A nanobody against the cell shape determination protein CcmA

The target was CcmA from the Bacteroidota/Chlorobiota group: MSIITAGTICEGKLRSPGSIRIEGRIVGEIVAAQTVSIGSSGEVEGNVSAKTVTVGGKVSGGVLAQEKLVFESKAVVRGDVRAAKLVIDEGALFDGKCIMSDSKGMPSQIGSEVKPDLRRPDQK

The starting design was a nanobody: DVQLQESGGGLVQAGGSLRLSCAASGSSSPIYEMGWWRQAPGKEREFVARIGFFEPPKLADSVKGRFTISIDSAENTLALQMNRLKPEDTAVYYCFAEGMGDYWGQGTQVTVSS

Folding the sequences together gives this model.
Amino acid sequence: MSIITAGTICEGKLRSPGSIRIEGRIVGEIVAAQTVSIGSSGEVEGNVSAKTVTVGGKVSGGVLAQEKLVFESKAVVRGDVRAAKLVIDEGALFDGKCIMSDSKGMPSQIGSEVKPDLRRPDQK
Amino acid sequence: DVQLQESGGGLVQAGGSLRLSCAASGSSSPIYEMGWWRQAPGKEREFVARIGFFEPPKLADSVKGRFTISIDSAENTLALQMNRLKPEDTAVYYCFAEGMGDYWGQGTQVTVSS
Repeated sequence: MSIITAGTICEGKLRSPGSIRIEGRIVGEIVAAQTVSIGSSGEVEGNVSAKTVTVGGKVSGGVLAQEKLVFESKAVVRGDVRAAKLVIDEGALFDGKCIMSDSKGMPSQIGSEVKPDLRRPDQK
Repeated sequence: DVQLQESGGGLVQAGGSLRLSCAASGSSSPIYEMGWWRQAPGKEREFVARIGFFEPPKLADSVKGRFTISIDSAENTLALQMNRLKPEDTAVYYCFAEGMGDYWGQGTQVTVSS
């Protein structure tokens, strides 16, 4: 478990083979093999990747949660997200696109599901 | 513990086309970006294309308009469509993925003859 305490400002890329708890401010990239938990005082400007992501604070950027993404009641998320399961508590604010994935296979988790809304053969 | 396997390389005449594929297997660790790099004999490995969840696809200037990177959801592979190939595109092409670490395939040879 890695903990970024309130008042800490970190710029860069964080990679952890376990879980990360964020109560401070991160500008950059966060990657955890297990869980990223952003507390109510936590702020992230950038991208978050993990099996499970729980947002209690602010995220400006993208979130990739392989299994589960939770927006707690005070969460503010601006950006695009992908998850196999999404839980949004009452009070959370979300401005972006959500792509639901039930595939655990790579590369499909990464990319082409951001394609246009239209499914007509003559599009694109 | 991600393993990448490229396919689709070979010999082709200038002006021709090839489609490279890359399959990923192994660990369930998060992967958020994949792409292609290439290395010609006697030269440094160079970026070709990338695709990821967080950013739009990007191609190197030398291949824009000729190459297309995509995810093939039917085969669950990363693809590189290479059109109007030139002799200078001759190289070993490596699949690349980024997540908890940097992962590389073994490479596939592409040879473009005049």

All structures and outcomes were computed predictions, and none was measured experimentally. Residues are numbered sequentially along each chain, without an antibody numbering scheme.

The nanobody lay across the target's strands. In CDR1, P30 rested on target S49, A50 and Q66, and Y32 on target V31. In CDR2, F53 and F54 covered the surface around target L64. In CDR3, E98 formed salt bridges with target K13 and R15, D102 also paired with that arginine, and M100 lay alongside. Binder I31, M34 and several framework residues met a target loop around M106 and P107. Each design was made from, and compared with, the best so far, called the incumbent.

1. S29A/F53Y left predicted binding about the same. The pose shifted, A29 settled against target A33, and Y53 kept target L64 and R82 but lost D80 and V81. Gains and losses may have cancelled, and the starting design remained the incumbent.

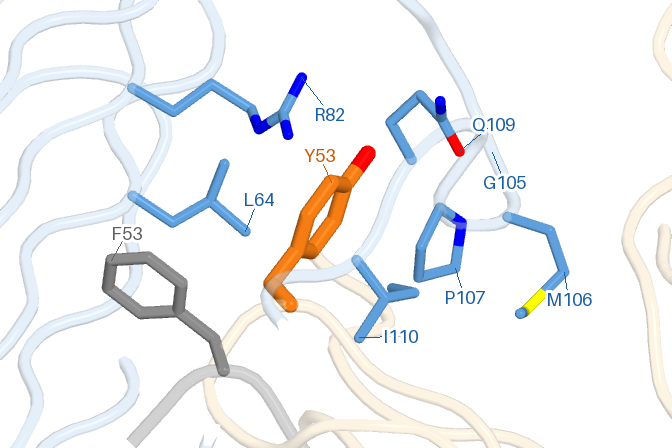
F53Y near target L64, R82 and P107, with the old side chain gray, the new one orange and target residues blue. Here and below, any dashes link polar atoms that lie close in one sampled model; some don't hold up in repeat predictions, and the text doesn't count them.

2. F53Y alone was predicted to impair binding. The phenylalanine had touched target L64 and D80 through R82, whereas the variant could not be placed reliably. By comparison with the first design, S29A appeared to have offset the tyrosine's cost.

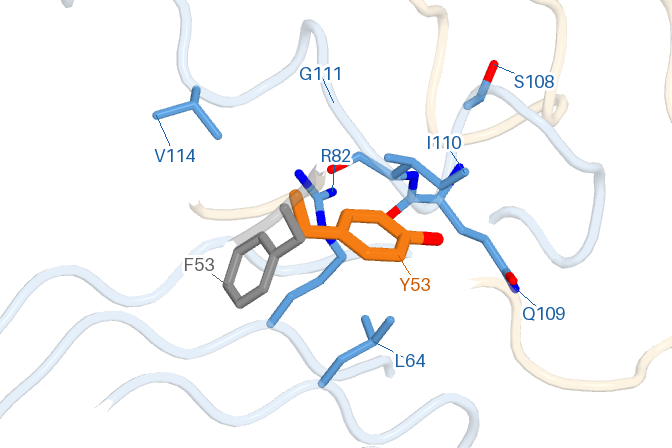
F53Y laid onto the earlier pose, near target L64, R82 and I110.

3. I31Y weakened the modelled interaction. The isoleucine had rested against target M106, and the variant's position was uncertain. An aromatic ring may have been too bulky there.

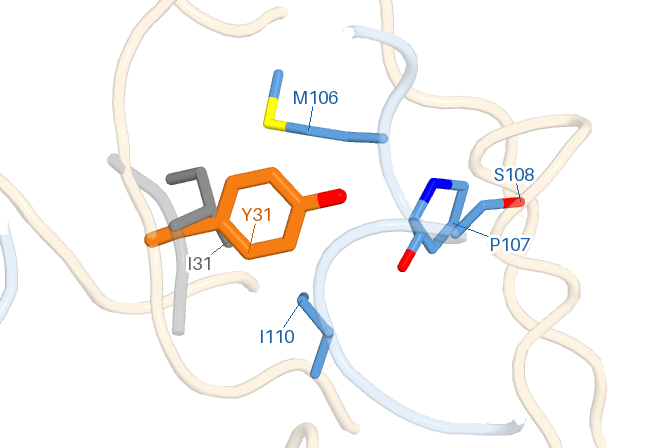
I31Y laid onto the earlier pose, near target M106, P107 and I110.

4. With I31F, the modelled interface also deteriorated. Again no dependable pose emerged. Since phenylalanine lacks tyrosine's hydroxyl, ring size or shape seemed the likelier problem beside target M106.

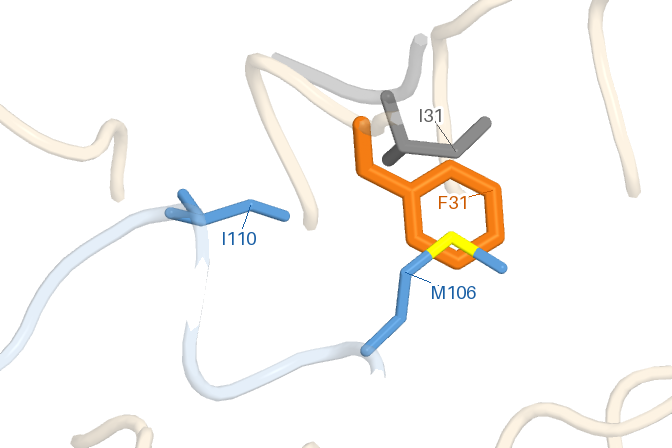
I31F laid onto the earlier pose, near target M106 and I110.

5. F53K was predicted to impair binding severely. No trustworthy pose was available to show why, but replacing a ring with a positive charge plausibly suited neither the hydrophobic target L64 nor the positive target R82.

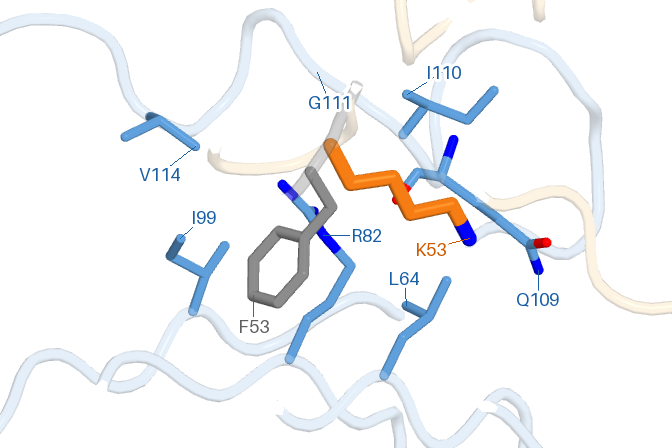
F53K laid onto the earlier pose, near target L64 and R82.

6. M34V/E55Y strengthened the modelled interaction and became the incumbent. E55 had lacked a stable partner, whereas Y55 hydrogen-bonded to target N47 and lay against K115 and P116. V34 kept target P107 and exchanged I110 for M106. As the pose shifted, binder E33 paired with target R119, and binder W37 met target D122 and Q123. Engaging the target's tail probably helped, although neither substitution was tested alone.

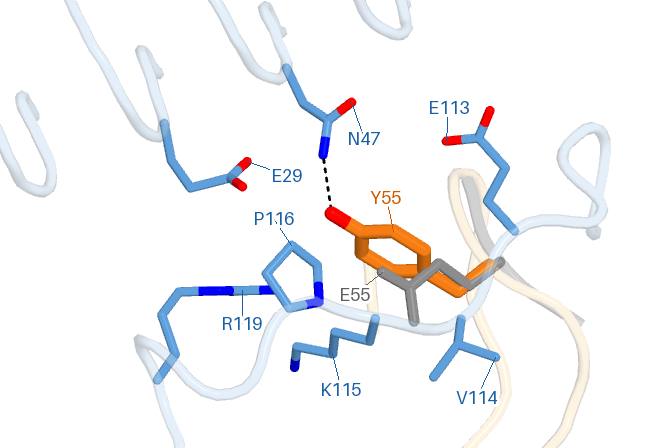
E55Y near target E29, N47, K115 and P116, with the old binder laid onto the new pose.

7. M100V greatly improved the modelled interface and was carried forward. Methionine had spread over target R15, S16 and V31 through A33, while valine touched only A33. A compact side chain may have fitted more easily, but the reduced contacts did not explain so large a gain.

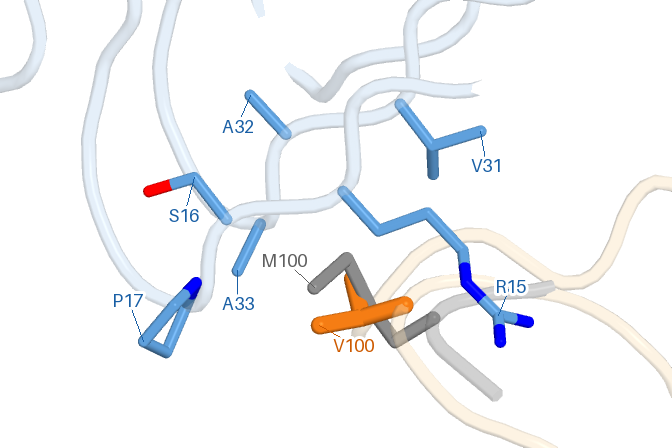
M100V near target R15, S16, V31 and A33.

8. F53Y, on this incumbent, made no appreciable difference to predicted binding and was not kept. Both rings lay among target L64, R82, P107 and I110, with a main-chain hydrogen bond to I110. Tyrosine added a hydrogen bond to the backbone of target S103, which perhaps only repaid the cost of removing water from its hydroxyl.

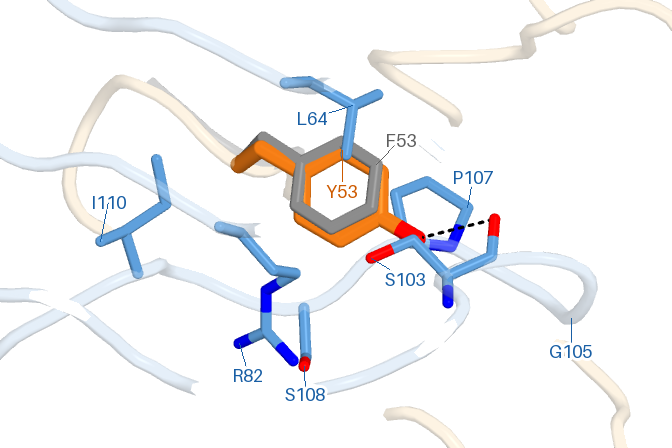
F53Y near target L64, R82, S103 and P107.

9. G52R/G101Y was predicted to impair binding. Where glycine had only brushed the target loop, R52 formed a salt bridge with target D117 but approached the like charge of R119. Y101 made little contact. Binder Y55 lost its hydrogen bond to target N47, suggesting that the new pairing came at the expense of existing ones.

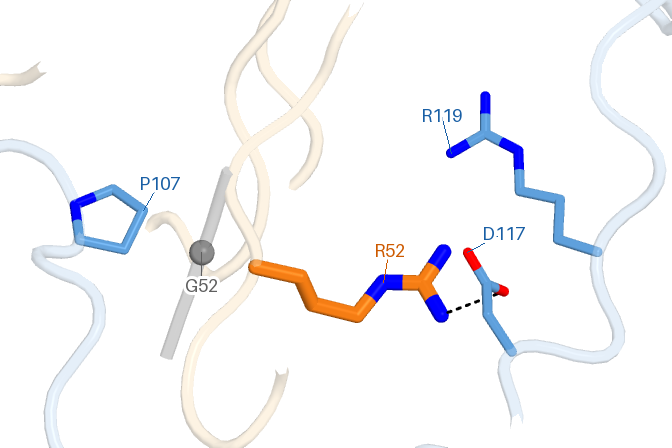
G52R near target P107, D117 and R119.

10. With S28D/G52R/F53Y, the modelled interaction got weaker. D28 gained a salt bridge with target K51, and R52 one with target E29. However, R52 again lay near target R119, which binder Y55 no longer touched, and Y53 lost target I110. These costs apparently outweighed the added charge pairs.

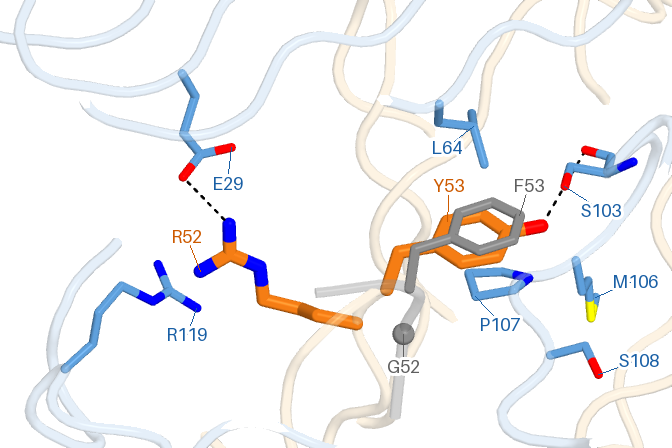
F53Y and G52R near target E29, L64, S103 and R119.

11. G52R alone made the modelled interface deteriorate sharply. The arginine found no lasting partner, binder E33 lost its salt bridge with target R119, and binder F54 left target L64. A long side chain in place of glycine seemed to disturb its neighbours, an effect that the companion substitutions in the preceding two designs may have softened.

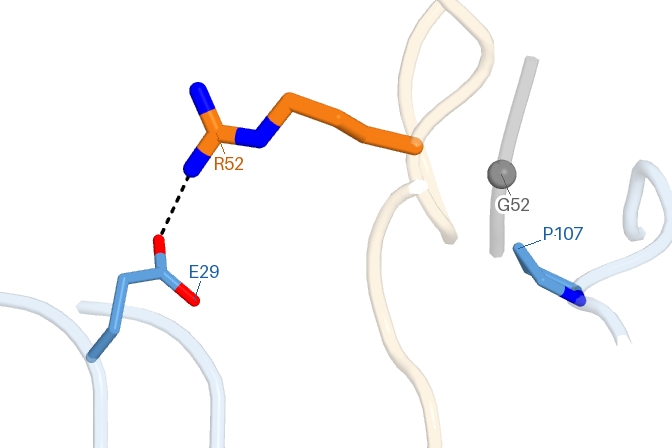
G52R near target E29 and P107.

12. P30Y/E98Q/V100Y made the modelled interaction much weaker. Y30 lost proline's contacts with target A33, S49 and A50. Neutral Q98 offered a hydrogen bond to target K13 in place of salt bridges with K13, R15 and K124. Y100 reached further, to target S16 and P17. The lost charge pairing was a plausible cause, but was not isolated.

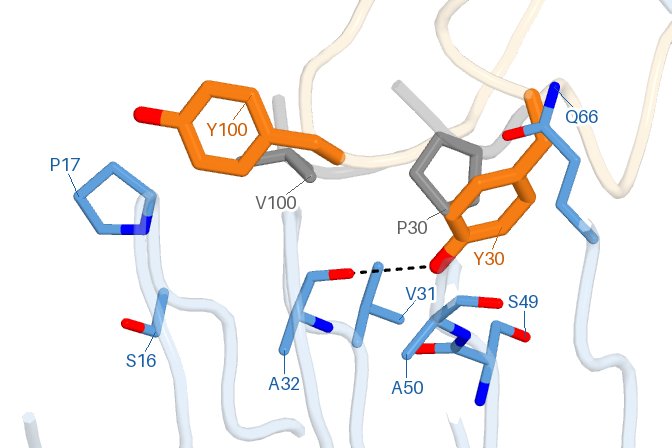
P30Y and V100Y near target S16, P17, S49 and Q66.

13. S29A/Y32I/F53Y was predicted to improve binding, and all three substitutions entered the incumbent. A29 sat against target A33, I32 only grazed target V31 where tyrosine had rested, and Y53 preserved phenylalanine's contacts. Binder V100 additionally reached target S16 and A32. The CDR1 changes may have allowed closer seating, since F53Y alone had been neutral on the same incumbent, but individual contributions were unresolved.

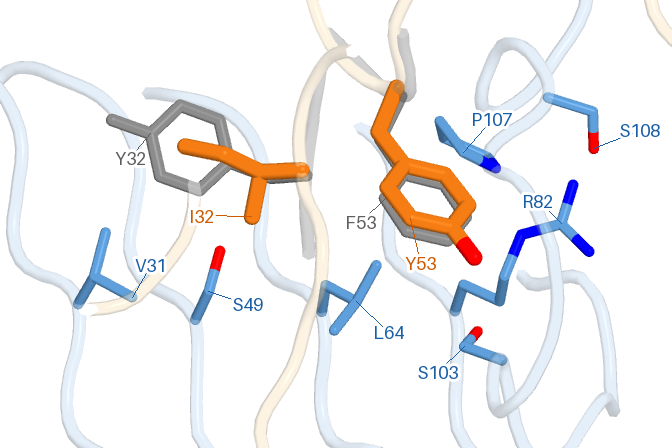
F53Y and Y32I near target V31, S49, L64 and R82.

14. Y53S/V100K greatly weakened the modelled interaction. The variant had no reliable placement. Serine removed the ring between target L64 and the loop around P107, while lysine brought length and charge to a position facing target V31, A32 and A33. Either could have been responsible.

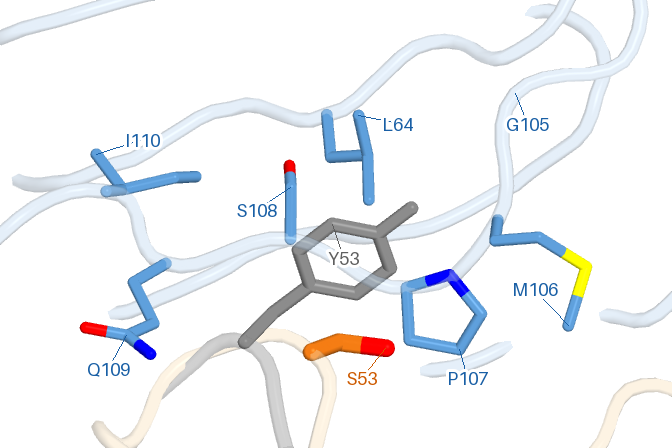
Y53S near target L64, P107 and I110.

15. After S28D/P30V/G52R, predicted binding was essentially unchanged, and the incumbent stood. D28 paired with target K104 and R52 with target E29, while V30 retained most of proline's contacts. Binder Y55 lost its hydrogen bonds to target E29 and N47, so polar interactions seemed merely to have been traded.

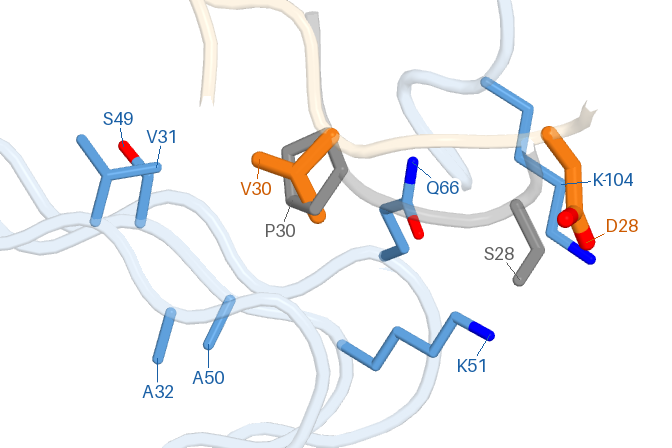
P30V and S28D near target S49, A50, Q66 and K104.

16. I32F/R50G/V100A caused a large deterioration of the modelled interface. F32 touched target V31, but G50 gave up arginine's salt bridge with target D117, and A100 retained only target A33. The pose shifted, and binder E33 parted from target R119. Trimming two engaged side chains probably cost more than the ring returned.

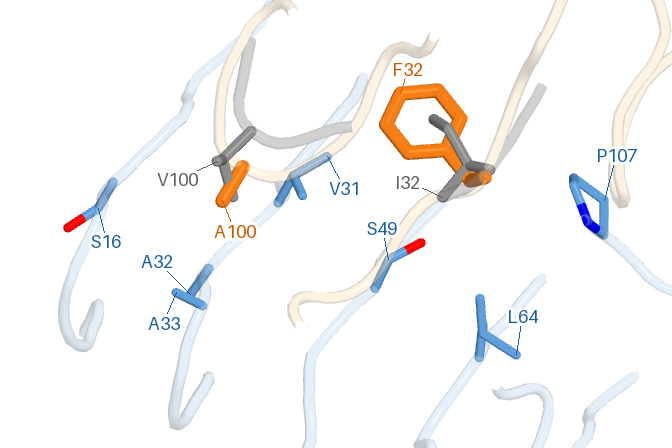
V100A and I32F near target S16, V31, A32 and A33.

17. R50E/F54I/D102Y was predicted to impair binding heavily. E50 paired with target K115 instead of D117, I54 lost target N47, and Y102 replaced the salt bridge to target R15 with a hydrogen bond and packing. In the altered pose, binder E98 approached the like charge of target E29. Disrupted charge matching may have contributed.

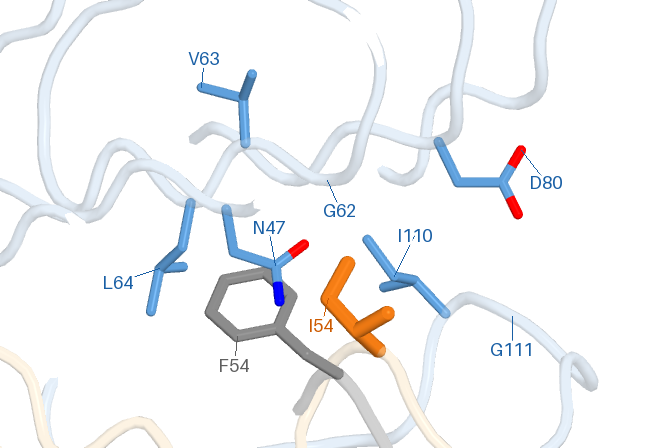
F54I near target N47, G62, I110 and G111.

18. S28D/G52R left the modelled interaction about as strong as before and was not adopted. D28 paired with target K51 and R52 with target E29, but binder E33 and W37 lost contacts with the target's tail. New salt bridges again appeared to be offset elsewhere.

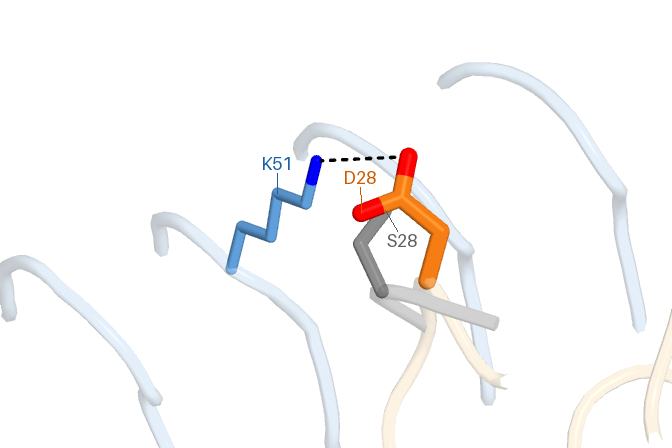
S28D near target K51.

The best design overall was design 13, which carried S29A/Y32I/M34V/F53Y/E55Y/M100V. Its predicted binding was far better than that of the start, and its interface was modelled with confidence.

Its sequence was: DVQLQESGGGLVQAGGSLRLSCAASGSSAPIIEVGWWRQAPGKEREFVARIGYFYPPKLADSVKGRFTISIDSAENTLALQMNRLKPEDTAVYYCFAEGVGDYWGQGTQVTVSS

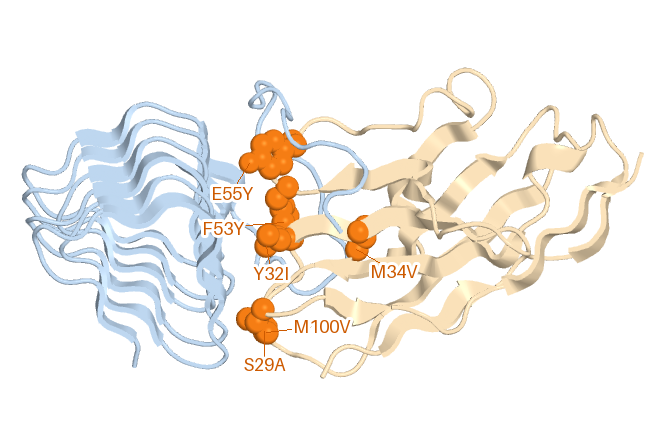
The whole final complex, with the target pale blue, the binder pale orange and side chains that differ from the start as orange spheres.

The predictions favored a binder that covered the target's strands while holding its long tail. On the strands, they favored compact side chains: valine at binder position 100 against target V31 through A33, the clearest single gain, with alanine at 29 and proline or valine at 30. In CDR2, the best design had an aromatic ring at 53 between target L64 and the loop, F54 beside it, and Y55 hydrogen-bonding to target E29 and N47. Binder V34 and W37 lay against the loop and tail. Charges were complementary, with binder E98 and D102 facing target R15, binder E33 facing target R119, and binder R50 facing target D117, although none was tested singly.

The predictions disfavored aromatic rings at binder position 31, lysine at 53, and combinations that removed established salt bridges or replaced V100. Arginine at 52 appeared only in designs that were neutral or worse, because, it seemed, its new contacts tended to displace existing ones.